The target was the DNA repair protein RecO from an unclassified Spiroplasma, or possibly one domain of it. Its binding site was a largely helical, hydrophobic surface bordered by charged residues.

Target sequence: MTTKISGIIVNKQDYQLVDAIVNIYTINGIIAIYCPGVRKITSKNQAFLQLFNYCEFELFFAYSKNKMHRLKTGVILETFPNIHSNYERLMVTNYLVKLYSELSEDTNIIFNELLVILQTINNDKNEVKKLFCFFNF

Starting minibinder, 69 residues: SPLERLKERGREHPDELLAIARDYFRRYRADPENPELLVAILFLVAVVYHGTDGEKRDDVKELLREIRQ

Modelled complex:
């Protein structure tokens, strides 16, 4: 039996030879997903597991606390290509996402606001520079 | 780098940055169709949280709860 859940990829870590562990930020918190074989050249799941992609994940759900959910497949809902093609956007985005991922247990979940952050940074022609200039009081 | 300067401002001027975030939140509540203002608030409070500990982190958490409402 599988479960569908939507989330933003906030961390991806290589695991073993061809696998990855991916953390996604969901409306109910951060969950970890075991992604078998996704680093094989032939993997169909490799393209959608990029950082900051907003995806719908189909998971083999783990009911035990000692087991991790396992990726079956996924569908990209939204991508943020301008974040990845611009070093400054990438660094700012990494900084924000990392900090808000660390806060998730201590604060209210701000999933929709995080999505707005990604969209704003991705679509900004000059707004990342404005943010840095603004903080140069 | 600009990011490192911002991190240092959060360590050196956390009260000032939090006050700006609170002012921006007041403006955002009055004009909630400005997504850039929300992003600026969330960026400021994240920088303050990272650069401090103790009571300032509690202040950041309270603002985040207010934003969610």
């Amino acid at each position: 039996m599988t479960t569908k859940i939507s989330g933003i990829i906030v961390n991806k870590q290589d695991y073993q030879l061809v696998d990855a562990i991916v953390n996604i930020y969901t409306i109910n918190g951060i969950i970890a997903i075991y992604c078998p074989g996704v680093r094989k050249i032939t993997s169909k799941n490799q393209a959608f597991l990029q950082l900051f992609n907003y995806c719908e994940f189909e998971l083999f759900f783990a009911y035990s606390k000692n087991k991790m959910h396992r990726l079956k497949t996924g569908v990209i809902l939204e991508t943020f290509p301008n974040i990845h093609s611009n070093y400054e956007r990438l660094m700012v985005t990494n900084y924000l996402v990392k900090l808000y991922s660390e806060l998730s247990e201590d604060t209210n979940i701000i999933f929709n606001e995080l999505l707005v952050i990604l969209q704003t940074i991705n679509n900004d022609k000059n707004e990342v520079k404005k943010l840095f200039c603004f903080f140069n009081f | 780098s600009p990011l490192e300067r911002l991190k240092e401002r959060g360590r050196e001027h956390p009260d000032e940055l939090l006050a700006i975030a609170r002012d921006y939140f007041r403006r955002y509540r009055a004009d909630p169709e400005n997504p850039e203002l929300l992003v600026a608030i969330l960026f400021l409070v994240a920088v303050v949280y990272h650069g401090t500990d103790g009571e300032k982190r509690d202040d950041v958490k309270e603002l985040l709860r207010e934003i969610r409402q």

Target residues V92, Y95, L96, L99, I117, L131 and F135 formed the nonpolar middle of the site, with acidic residues such as E102, E105 and E127 around it. The binder's third helix lay across this surface. All structures and outcomes were computed by a predictive model, and none was measured in the laboratory. Each design made one replacement in the baseline, the best binder up to that point.

With L64->N in the binder's fourth helix, computed binding stayed about level. Leucine had rested against target Y100 and T107, whereas asparagine only grazed L103. That packing seemed to contribute little, and the starting binder remained the baseline.

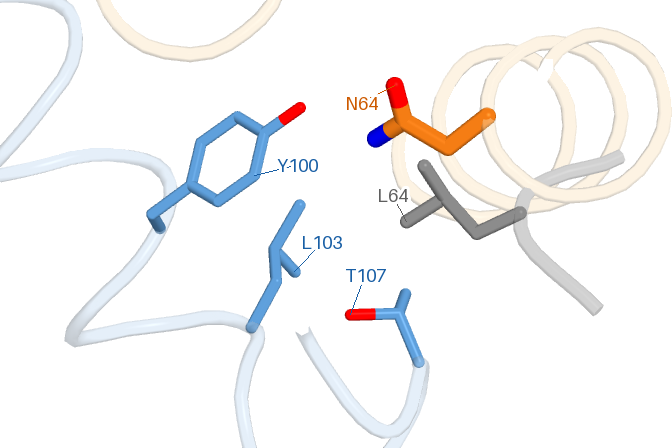
Binder replacement L64->N beside target Y100, L103 and T107, with the old side chain gray, the new one orange and target residues blue. Dashes in these pictures mark polar contacts in a single prediction; the text follows the consensus of the predictions, so the two can differ.

L17->I, in the second helix, made computed binding go up. Leucine had no consistent target contact, but isoleucine met F135, and binder Y49 gained contact with target E102. Branching nearer the backbone may have fitted the aromatic patch better. I17 was carried forward.

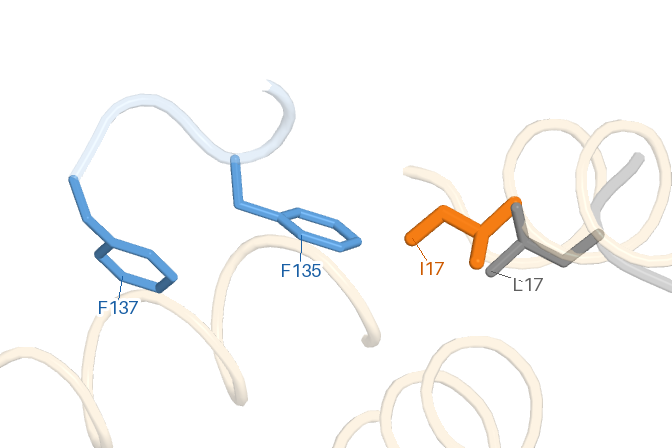
Binder replacement L17->I with target F135 and F137.

After L44->H in the third helix, computed binding went up sharply. Leucine had touched target L131 and F135, and histidine kept only F135. Binder P2 also left target Y87, and binder Y49 lost a hydrogen bond to target E102. A flat, polar ring may suit the edge of an aromatic patch, but these contacts did not explain so large a gain. The baseline now carried I17 and H44.

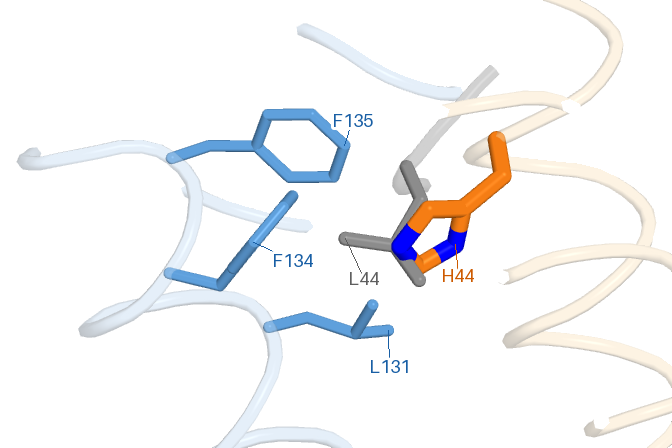
Binder replacement L44->H with target L131, F134 and F135.

The fourth-helix replacement R68->Q sent computed binding far down. Arginine had formed salt bridges with target E105 and E113 while lying against I109. Neutral glutamine touched T107 and I109 without either bridge, suggesting that the charge mattered. Binder L3 and H50 also lost their packing against target Y95 and L99, respectively.

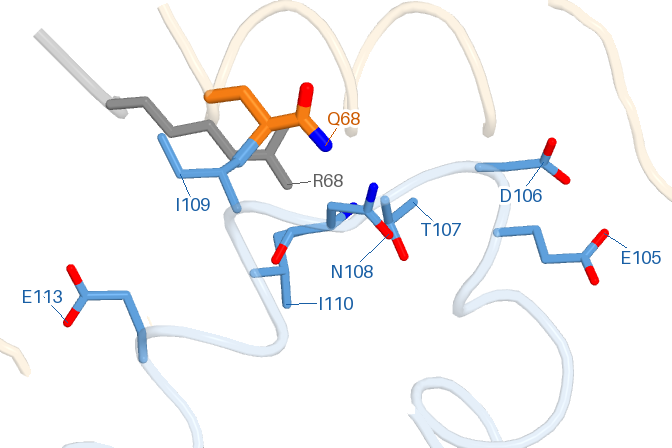
Binder replacement R68->Q with target E105, T107, I109 and E113.

When the first helix received L3->F, computed binding went down. Leucine had sat against target Y95 and L99, while phenylalanine met M91, N94 and Y95. The larger ring apparently gained too little from its new neighbors to make up for leaving L99.

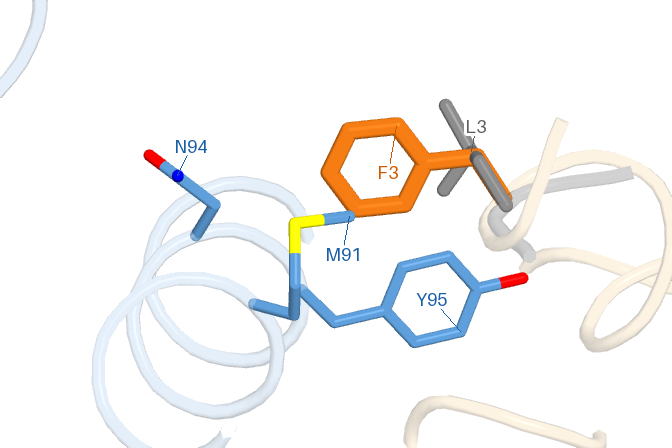
Binder replacement L3->F with target M91, N94 and Y95, the old binder laid onto the new pose.

With F43->E in the third helix, computed binding went down steeply. Phenylalanine had nestled among target V92, L96, L131, F135 and F137. The new design could not be placed reliably on the target, so its contacts were unknown. Burying a carboxylate in that nonpolar pocket would probably be costly.

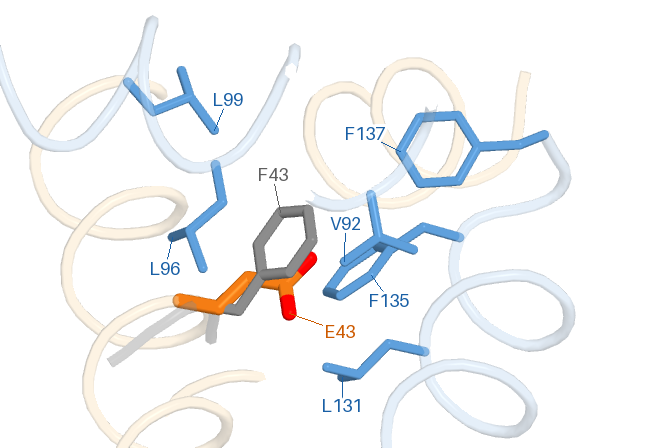
Binder replacement F43->E, laid onto the earlier pose, with target V92, L96, L131, F135 and F137.

P35->H, early in the third helix, left computed binding essentially unchanged. Proline had touched target T120. Histidine reached both V116 and T120, and binder L42 picked up target E113. The added contact brought no evident benefit, so the baseline kept proline.

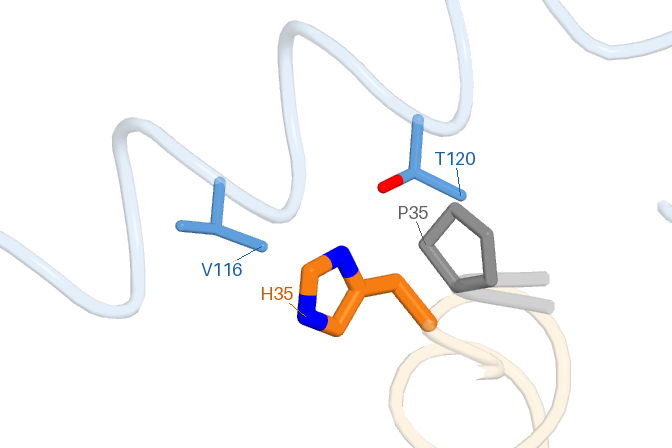
Binder replacement P35->H with target V116 and T120.

At the next position, E36->A drove computed binding far down. Glutamate had lain against target D124 and E127 despite sharing their negative charge. With alanine the binder shifted, bringing this position against target R89, and binder R68 lost its I109 contact and E113 salt bridge. Glutamate may have helped set the pose in a way that outweighed the repulsion.

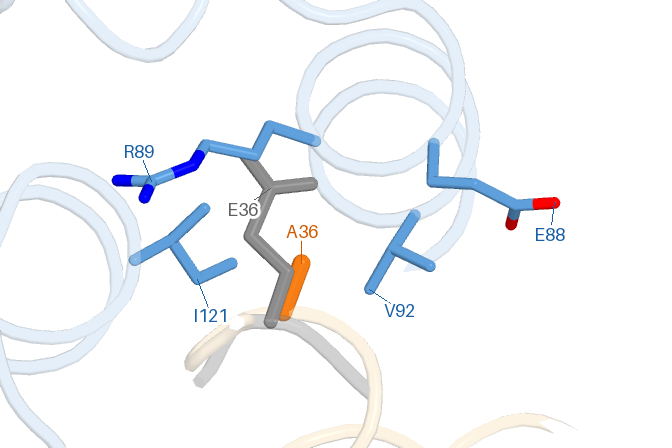
Binder replacement E36->A with target E88, R89, V92 and I121, the old binder laid onto the new pose.

For R5->F in the first helix, computed binding went down. Arginine had only brushed target N136, and phenylalanine scarcely reached F135. Elsewhere, binder H44 gained contact with target F134 and binder Y49 hydrogen-bonded to target E102. These changes offered no clear reason for the decline.

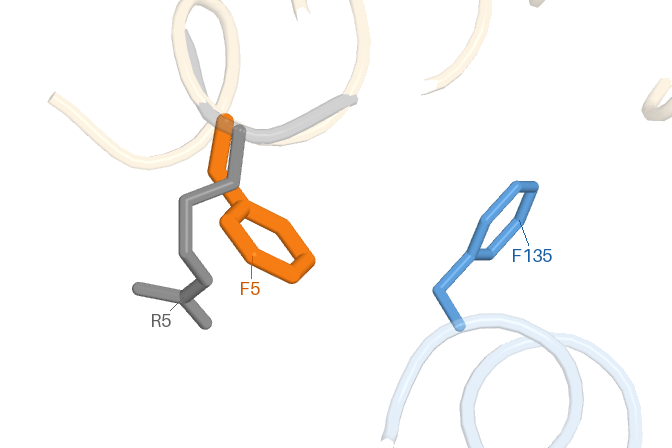
Binder replacement R5->F with target F135, the old binder laid onto the new pose.

E36->L, in the third helix, brought computed binding down. Leucine lay against target T120 and E127, removing glutamate's like-charge pairing with D124 and E127. The binder's first helix gained contacts with target Y87 and M91, but binder R68 again lost I109. Since leucine cost less than alanine, side-chain bulk may have supplied part of glutamate's value.

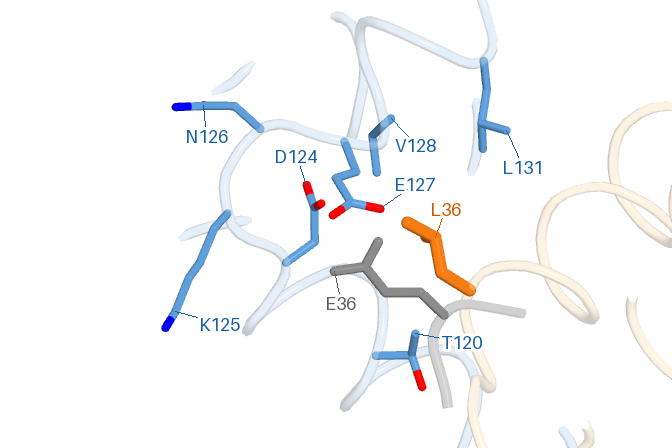
Binder replacement E36->L with target T120, D124, E127 and L131.

With H50->R, late in the third helix, computed binding went down. Histidine had touched target L99 and E102 and hydrogen-bonded to the L99 backbone. Arginine kept both L99 interactions, adding a hydrogen bond to the K98 backbone and a salt bridge with E102. The contacts alone did not explain the loss, though immobilizing and desolvating a long, charged side chain can offset such gains.

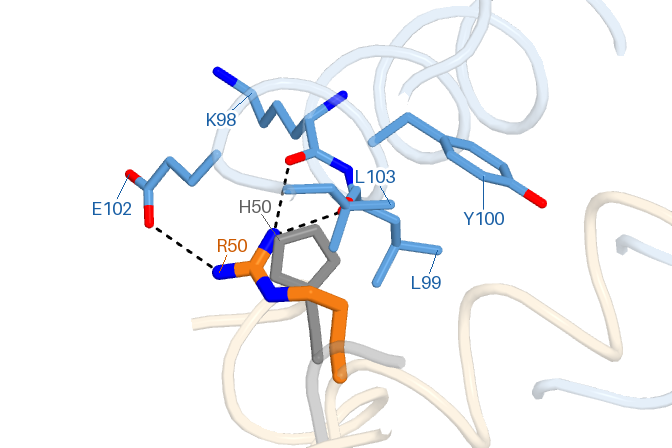
Binder replacement H50->R with target K98, L99 and E102.

In the same helix, L37->K took computed binding down. Leucine had grazed target E127, and lysine found no steady partner despite its complementary charge. Binder E36 also lost contact with E127, and binder I20 with target F134, so leucine may have helped position the second and third helices.

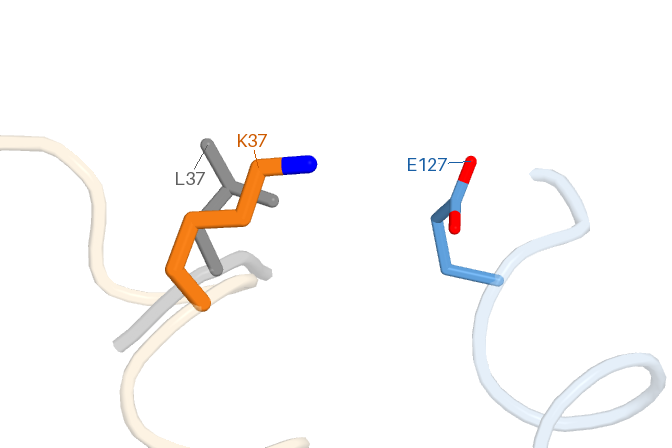
Binder replacement L37->K with target E127.

F43->Y made computed binding go down by a large margin. Tyrosine retained phenylalanine's contacts with target V92, L131 and F135, but exchanged L96 and F137 for Y95. Together with the glutamate result, this suggested a pocket that tolerated polar groups poorly, even a single added hydroxyl.

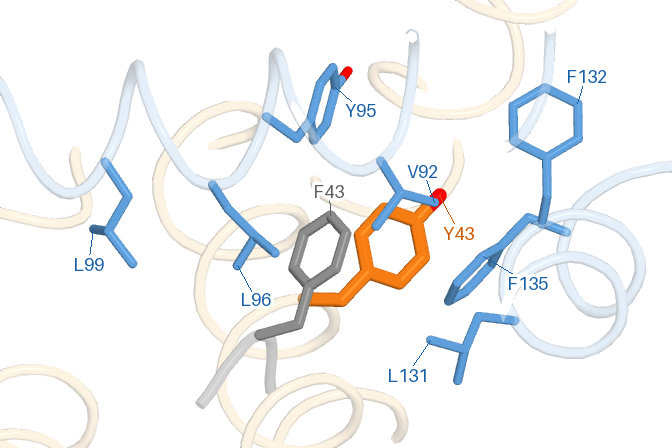
Binder replacement F43->Y with target V92, Y95, L96, L131 and F135.

In the design carrying R68->N, computed binding went down. Asparagine only skimmed target I109 and I110, and arginine's salt bridges to E105 and E113 were gone. Binder L38 and V45 gained contacts with target I117 and L99, respectively, perhaps softening the loss relative to glutamine, although binder H50 no longer packed against L99. Both neutral amides pointed to the value of the positive charge.

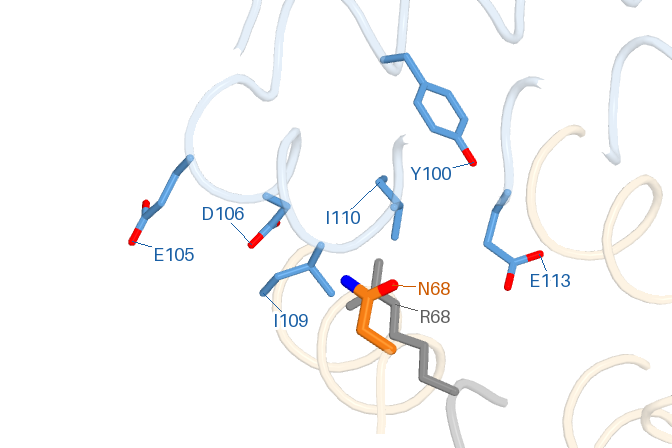
Binder replacement R68->N with target E105, I109, I110 and E113.

L38->I, in the third helix, pushed computed binding down sharply. Leucine had made only glancing contact with target V116, and isoleucine made none that persisted. Binder V39 lost target I117, and binder R68 lost I109. Branching near the backbone may have disturbed how the helix sat, since the direct contact seemed too faint to account for the drop.

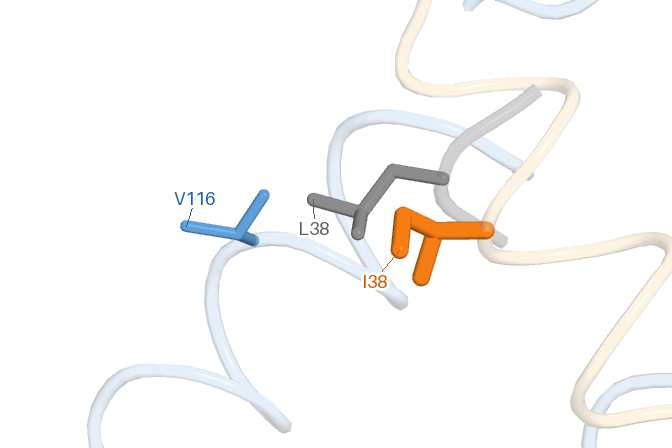
Binder replacement L38->I with target V116.

After A40->M in the same helix, computed binding went down. Alanine had just reached target L131, whereas methionine packed against it. Fuller contact did not help, possibly because the longer side chain crowded a space suited to a small one.

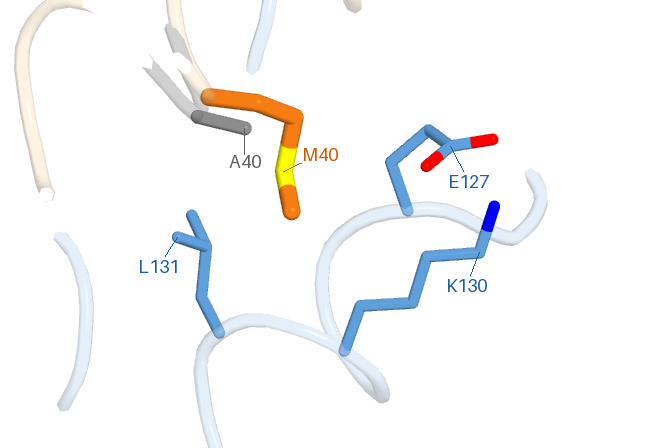
Binder replacement A40->M with target E127, K130 and L131.

The best design overall combined L17->I and L44->H, and its computed binding was far above that of the starting binder, with a confidently predicted interface.

Final sequence: SPLERLKERGREHPDEILAIARDYFRRYRADPENPELLVAILFHVAVVYHGTDGEKRDDVKELLREIRQ

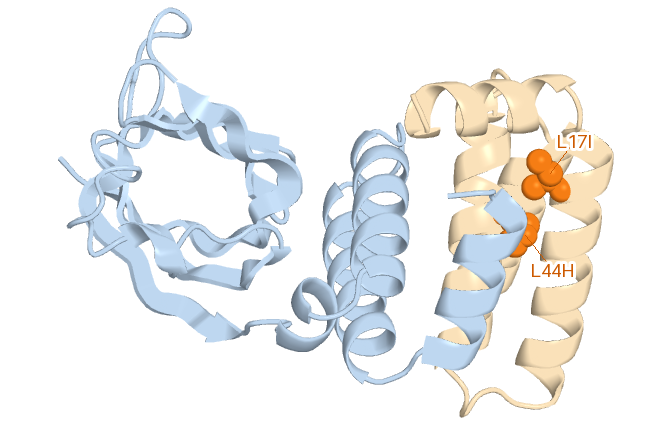
The final complex, with the target pale blue, the binder pale orange and the side chains from L17->I and L44->H as orange spheres.

The predictions favored a binder whose third helix presented a nonpolar face to the target. Binder F43 filled the pocket of target V92, L96, L131, F135 and F137, flanked by aliphatic V39, L42, A46 and V47, which were not varied. Near target F135, isoleucine at binder position 17 and histidine at 44 were preferred to leucine, although I17 was not among the final interface contacts. Leucine at position 3 suited target Y95 and L99 better than phenylalanine did. Around the acidic border, the predictions favored arginine at 68 to pair with target E105 and E113, histidine at 50 beside L99 and E102, and glutamate at 36 despite its like-charged neighbors.

The replacements predicted to be worth avoiding were polar groups at binder position 43, neutral amides at 68, alanine or leucine at 36, and the longer methionine at 40 or arginine at 50. Binder R5, L37 and L38 also called for caution, as each hardly touched the target, yet computed binding went down with the replacement tried there.